Student: This site on bacterial cyanate hydratase mixes exposed hydrophobic side chains with charges and open backbone groups. How does a small binder cover the greasy parts while satisfying the polar ones?

The target sequence is: MNRSDVTDLIIEAKVTRGIAWAQVAERVGRSKEWTTAACLGQMAFDAAGARAVMELFGLPPEAEPWLREVPYKGSLPTQVPADPLIYRFYELISVYGTTFKALIHEEFGDGIMSAIDFRMDLQREPDPNGDRVRIEMSGKFLPYKTY

The starting 94-residue minibinder is: GGEEERERKSEKRQVKKLKIIAEKLLENEKEEPFSGDLFIAILMNNAYAVLKERKNPKLDKVFKMFEEIKNADDFSSEDLIELLEFLIEVLNEL

This is the structural model for those sequences.
Amino acid sequence: MNRSDVTDLIIEAKVTRGIAWAQVAERVGRSKEWTTAACLGQMAFDAAGARAVMELFGLPPEAEPWLREVPYKGSLPTQVPADPLIYRFYELISVYGTTFKALIHEEFGDGIMSAIDFRMDLQREPDPNGDRVRIEMSGKFLPYKTY
Amino acid sequence: GGEEERERKSEKRQVKKLKIIAEKLLENEKEEPFSGDLFIAILMNNAYAVLKERKNPKLDKVFKMFEEIKNADDFSSEDLIELLEFLIEVLNEL
Repeated sequence: MNRSDVTDLIIEAKVTRGIAWAQVAERVGRSKEWTTAACLGQMAFDAAGARAVMELFGLPPEAEPWLREVPYKGSLPTQVPADPLIYRFYELISVYGTTFKALIHEEFGDGIMSAIDFRMDLQREPDPNGDRVRIEMSGKFLPYKTY
Repeated sequence: GGEEERERKSEKRQVKKLKIIAEKLLENEKEEPFSGDLFIAILMNNAYAVLKERKNPKLDKVFKMFEEIKNADDFSSEDLIELLEFLIEVLNEL
């Protein structure tokens, strides 16, 4: 069994048990976005979080070390993935990244948006012409020192 | 026993991974300021998950440094470099 096998078991159990990512987050005690990322192999769970995930998804005991494994893959900048949905986010930054910079600098001055003091919320936005994916992001603005 | 032995072997393995990641993020940050903020936040979360039960005053200081950065009104690329350098120093002593 490897880490990828554990992710596959989670995805299978999620479908067969009808579990939503929000329910996992409630059991773990972390945000929906963090918990989903951790279940998909981007973060290590602590012992309590691993146990909560194992109980919820009915995972075998050998899954526990893998849920607590520090991920090497995904912990560093990597190549742009080919997956069409994921690629759309890279495409968005490629087109609008300089626009975000220009608008943020106009409103706030020279600086960056924190990815450390940062939060995210992903929701379905109902629309009579077809529902929308709404992603809200909030990061502290950090001015560059001028002197 | 066997359970404690597996835990210690697992921790040593994780510490090696944390060092490799931290060293690469440090190198990146020195080359380009603020190039890995989110990856650094993830690294610190993973380090905490692995090492929070370990009694080590230097580890406590590392985690406090990160909390101070997270809660500060501002911080610099040098603050991130100092955090990473100290984390690596502590991990090398484990």

Tutor: It divides the work. Helix 1 runs along target R68 to Y72, helix 2 reaches target M43 to D46, and helices 2 and 3, with nearby loops, gather around target I116. All structures and binding outcomes here are computed, not measured. Each variant is built on the current lead and compared with it, and its replacements are kept only if it does better.

Student: What happens with N46V in helix 2 and D73Y in a loop?

Tutor: Predicted affinity decreases sharply. Binder N46 hydrogen-bonds to the backbone of target A44 and rests against V70, whereas binder D73 only grazes target K140. The variant has no reliable placement, so its contacts are unknown. Valine cannot make that side-chain hydrogen bond, a plausible cost, though the tyrosine may contribute.

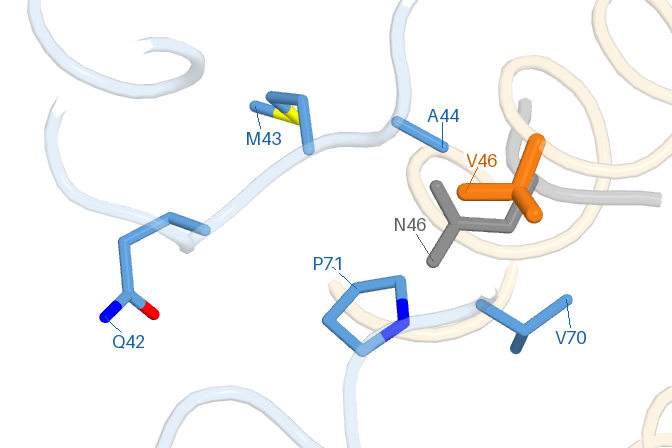
Binder N46V near target A44 and V70, with the old side chain gray, the new one orange and target residues blue. These views use one predicted model apiece and draw its polar contacts as dashes; a bond that most other predictions lack is treated as absent in the text.

Student: What about F39V in helix 2 with K70W in helix 3?

Tutor: The pair is predicted to destabilize the complex greatly. Binder F39 lies against target L76 and P77, and binder K70 against target I116. No dependable arrangement emerges afterward. A bulky indole may fit poorly where a flexible lysine sits, but the two effects cannot be separated.

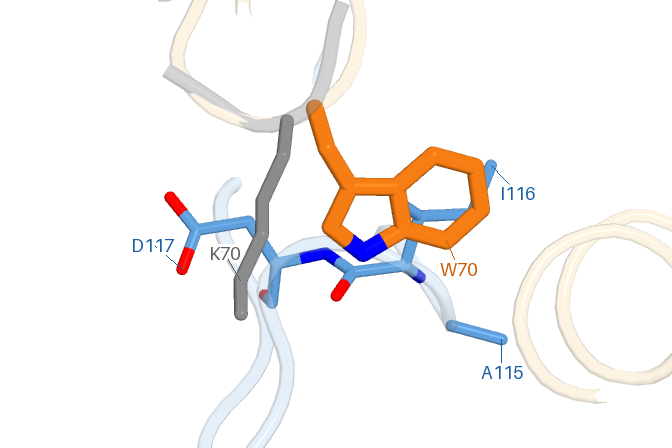
Binder K70W beside target A115, I116 and D117.

Student: And N46M with N71Y, in helix 3?

Tutor: By the model, this variant is far less likely to bind. Binder N71 hardly reaches target K140, while methionine at binder position 46 removes the amide that bonds to target A44. The new contacts are uncertain, but losing that backbone partner is again a reasonable suspect.

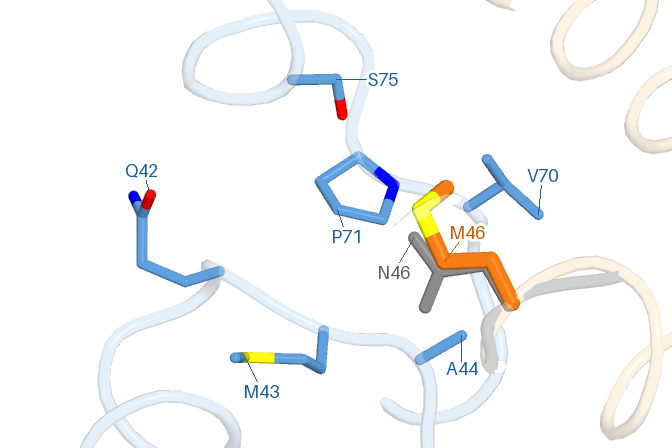
Binder N46M among target M43, A44, V70 and P71.

Student: How do F39L and, in helix 3, F66I fare?

Tutor: They are computed to be strongly unfavorable. Two aromatic rings become smaller aliphatic groups, one facing target L76 and P77, the other target I116. Thinner coverage of I116 could matter, although the model cannot place this binder well enough to tell.

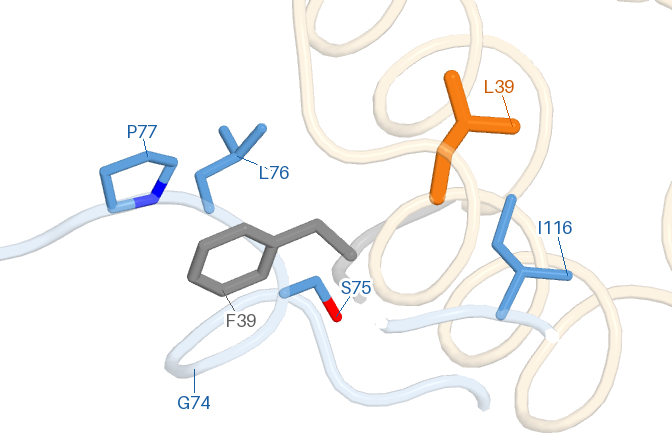
Binder F39L near target L76 and P77.

Student: What do Q14R and L25K do in helix 1?

Tutor: A much weaker binder is expected. Binder Q14 hydrogen-bonds to target E69 and the backbone of V70, while binder L25 just brushes target L76. The resulting geometry is unresolved. Arginine might seem suited to E69, but it may be too long to preserve the backbone bond.

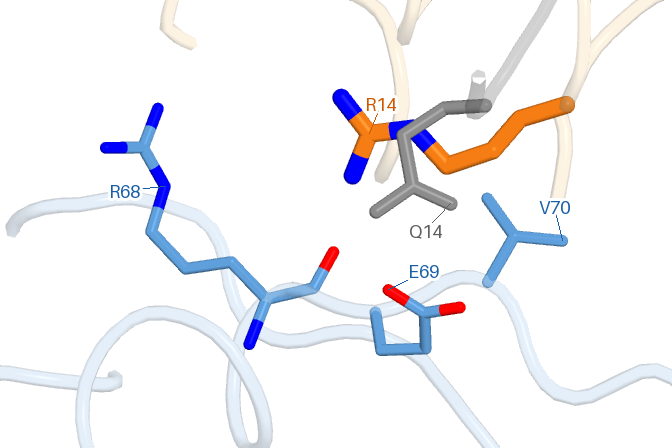
Binder Q14R beside target R68, E69 and V70.

Student: And I42M with N45R in helix 2?

Tutor: Predicted affinity decreases, so the starting design remains the current lead. Binder I42 sits against target M43, and binder N45 hydrogen-bonds to target R30. An arginine facing another arginine could be repelled, but there is no trustworthy structure to confirm it.

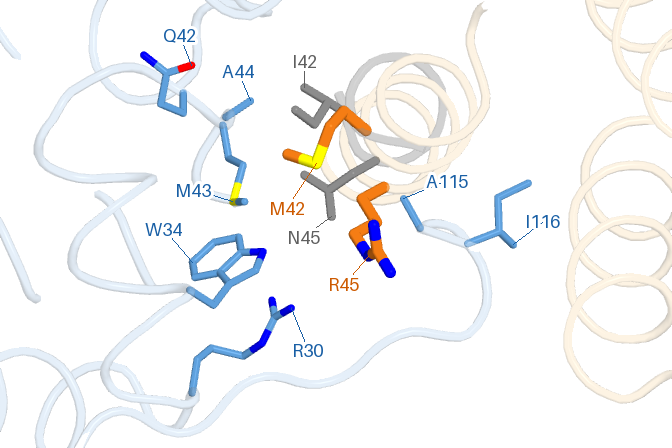
Binder I42M and N45R near target R30, W34 and M43.

Student: What about S10M in helix 1 with F39Q?

Tutor: Predicted affinity increases, and this becomes the current lead. Binder S10 has no consistent partner, whereas M10 lies against target P65 and R68, plausibly adding nonpolar coverage. Binder Q39 gives up the ring's contacts with target L76 and P77 and only skims K73, so that ring is evidently dispensable here. Binder L80, in helix 4, also meets target I116. Neither replacement can take sole credit.

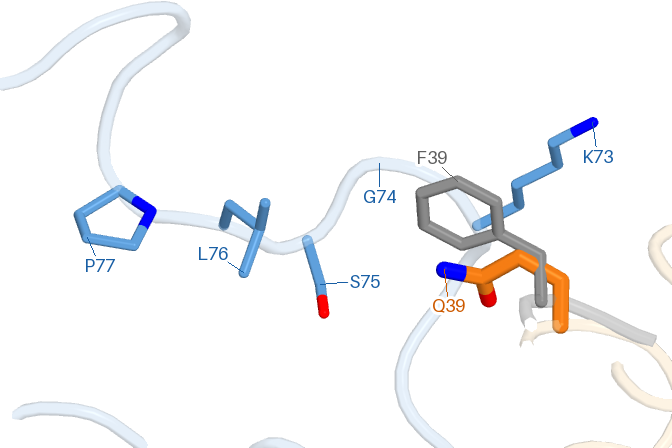
Binder F39Q near target K73, L76 and P77.

Student: How does N28D in helix 1 do alongside K70W?

Tutor: That combination is computed to be highly unfavorable. Binder N28 has only a glancing contact with target K73, and binder K70 leans on target I116. The variant's position is uncertain, but with tryptophan now present in two large setbacks, suspicion falls on crowding near I116.

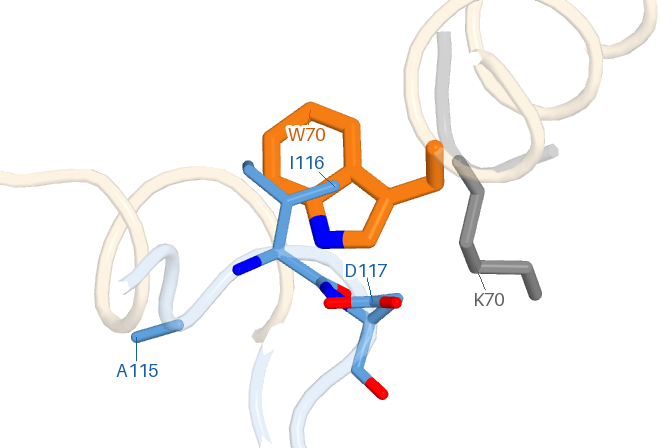
Binder K70W with target A115, I116 and D117.

Student: And L18M with N28E, both in helix 1?

Tutor: Predicted affinity is essentially unchanged, and neither is kept. Binder E28 gains a hydrogen bond to target Y72 and a salt bridge with K73. However, binder M18 loses most of leucine's contact with target V70, and binder Q14 trades its bonds to target E69 and V70 for one to the R68 backbone. The gains and losses may cancel.

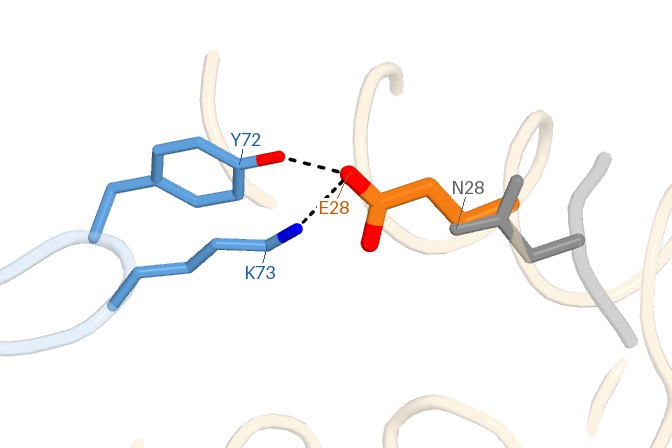
Binder N28E beside target Y72 and K73.

Student: What follows from K17R in helix 1 and L38K in helix 2?

Tutor: Binding becomes much less likely, by the model. Binder K17 pairs with target E69, bonds to the V70 backbone and touches Y72, while binder L38 covers target A115. Without a credible new arrangement, I can only infer that arginine alters the bonding geometry, or that lysine puts a charge against a nonpolar spot.

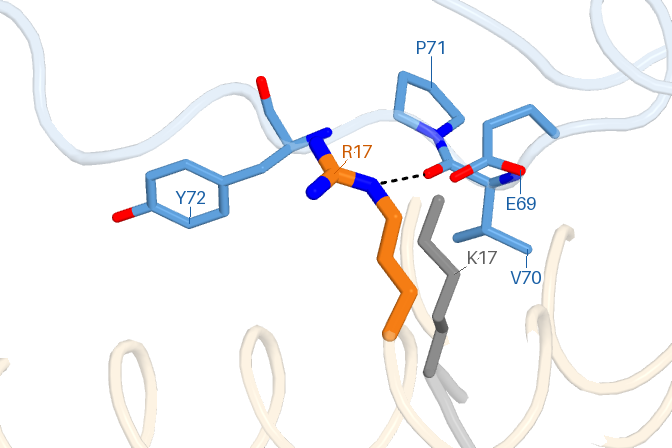
Binder K17R near target E69, V70 and Y72.

Student: What about F34M in a loop and D37L in helix 2?

Tutor: They are predicted to destabilize the complex severely. Binder F34 covers target I112 and L142, and binder D37 sits against target A115 and I116. Where the new side chains settle is unclear. The flat ring or the short carboxylate may provide a fit that other hydrophobic groups cannot.

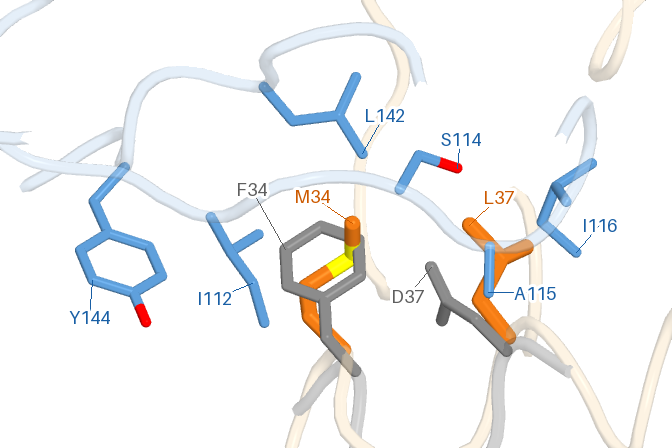
Binder D37L and F34M near target I112, A115, I116 and L142.

Student: And K24E in helix 1 with F75Y in a loop?

Tutor: These are predicted to stabilize the complex, and both join the current lead. Binder K24 has no steady partner in the preceding lead, but E24 hydrogen-bonds to target Y72 and forms a salt bridge with K73. Binder Y75 retains the ring contacts with target S114, I116 and L142 and adds a hydrogen bond to S114. Binder D37 also gains a bond to the target A115 backbone. Both replacements add complementary polar groups, so either or both may help.

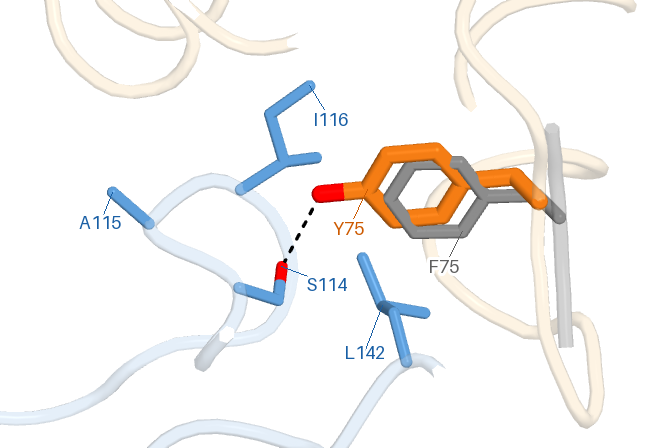
Binder F75Y among target S114, I116 and L142.

Student: How do Q14N and N28D fare together?

Tutor: A stronger binder is expected, and both are carried forward. The shorter amide of binder N14 gives up the bond to target E69 and bonds to the backbones of both R68 and V70. Binder D28, like the asparagine before it, only grazes target K73. The contacts point toward position 14, without isolating it. Elsewhere, binder V50 meets target V70, while binder K17 and N45 lose their hydrogen bonds to target V70 and R30, respectively. Since N28D is tolerated here, K70W looks more responsible for their earlier joint result.

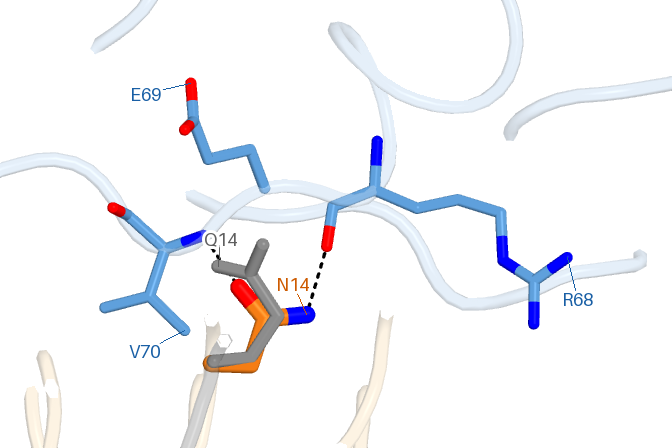
Binder Q14N beside target R68, E69 and V70.

Student: What do D37I and A49P do in helix 2?

Tutor: Predicted affinity decreases steeply. Binder I37 keeps contact with target A115 and I116 and reaches I112, but loses the backbone hydrogen bond. Binder P49 touches target F45 as well as alanine's partner, D46. The added contacts evidently do not compensate; the missing bond or proline's tendency to disrupt helices could be responsible.

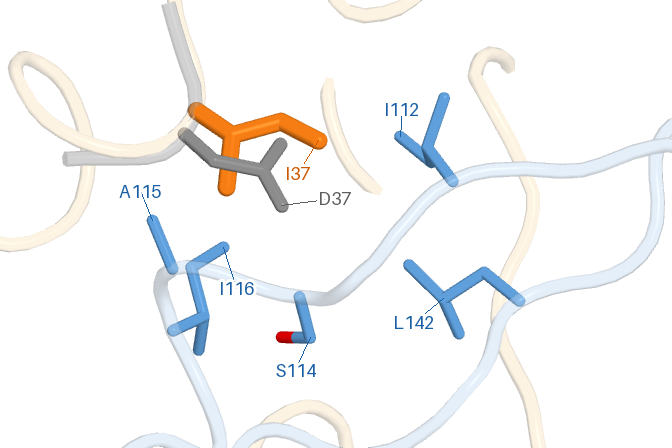
Binder D37I near target I112, A115 and I116.

Student: And E24I with D37P?

Tutor: This pair is computed to be very unfavorable. It removes the carboxylates that engage target Y72, K73 and the A115 backbone, and puts proline into helix 2. Any of these changes could hurt, and the model offers no convincing placement to distinguish them.

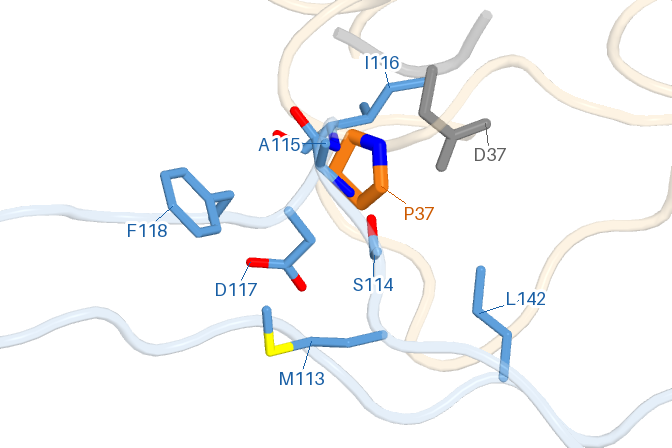
Binder D37P near target S114, A115 and I116.

Student: What about N46L with A49V?

Tutor: The variant is expected to be a weaker binder. Binder L46 touches target M43, A44 and P71, but loses asparagine's bond to the A44 backbone and its contact with V70. Binder V49 adds contact with target F45, while binder V50 leaves target V70. As with valine and methionine at position 46, nonpolar bulk seems a poor substitute for the amide.

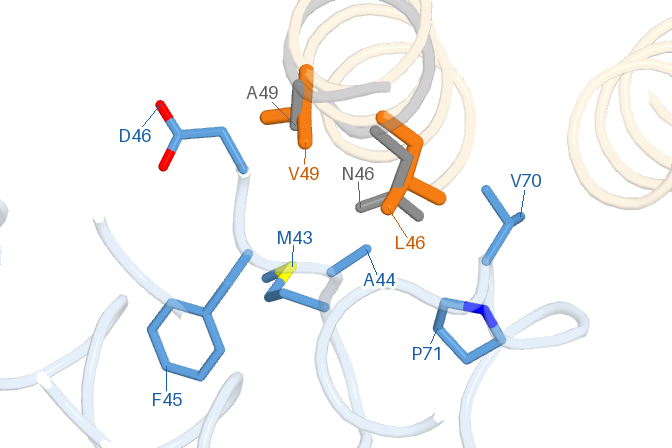
Binder N46L and A49V near target A44, F45, D46 and P71.

Student: How about N14H with D37W?

Tutor: By the model, it is far less likely to bind. Binder N14 bonds to the target backbone at R68 and V70, and binder D37 at A115. Larger rings may be unable to reproduce those close approaches, although the new contacts cannot be established.

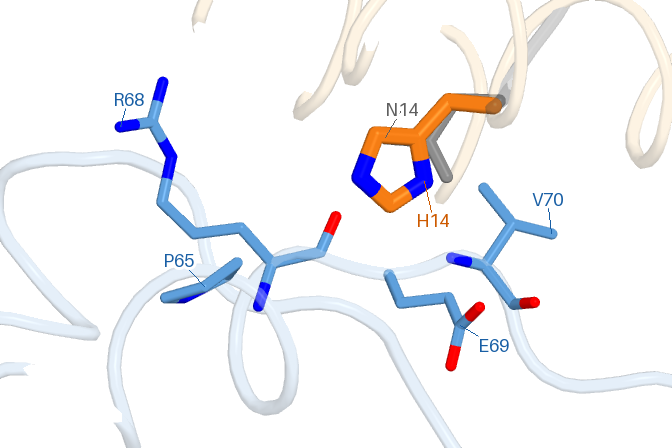
Binder N14H near target R68, E69 and V70.

Student: Which design ranks highest overall?

Tutor: The one carrying S10M, Q14N, K24E, N28D, F39Q and F75Y. Its predicted affinity is far above that of the start, and its interface is modelled with confidence.

Its sequence is: GGEEERERKMEKRNVKKLKIIAEELLEDEKEEPFSGDLQIAILMNNAYAVLKERKNPKLDKVFKMFEEIKNADDYSSEDLIELLEFLIEVLNEL

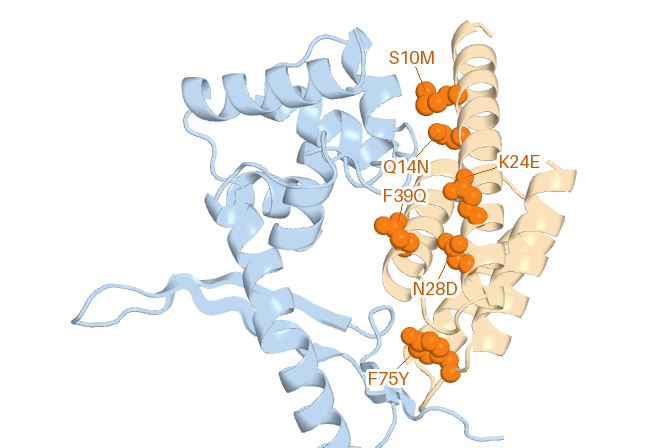
The whole final complex, with the target pale blue, the binder pale orange and side chains that differ from the start as orange spheres.

Student: So what does this target want from a binder?

Tutor: The predictions favor short polar side chains where the target exposes backbone: binder N14 for target R68 and V70, binder D37 for target A115, and binder N46 for target A44. They also favor complementary charges, with binder E7, K17, E24 and K52 facing target R68, E69, K73 and D46, respectively.

Around those anchors, the favored design supplies nonpolar cover. Binder M10 lies on target P65, binder L18 on target V70, and binder I42 on target M43. The binder's aromatic F34, F66 and Y75 cover the target patch around I112, I116 and L142, with the tyrosine also bonding to S114. Binder position 39 can be polar.

Because the replacements come in pairs, individual preferences remain inferences. Still, the predictions argue against hydrophobic replacements at binder positions 37 and 46, arginine or histidine at 14, tryptophan at 70, and proline in helix 2. Extra contact here seems a poor trade for a hydrogen bond from one of those short polar anchors.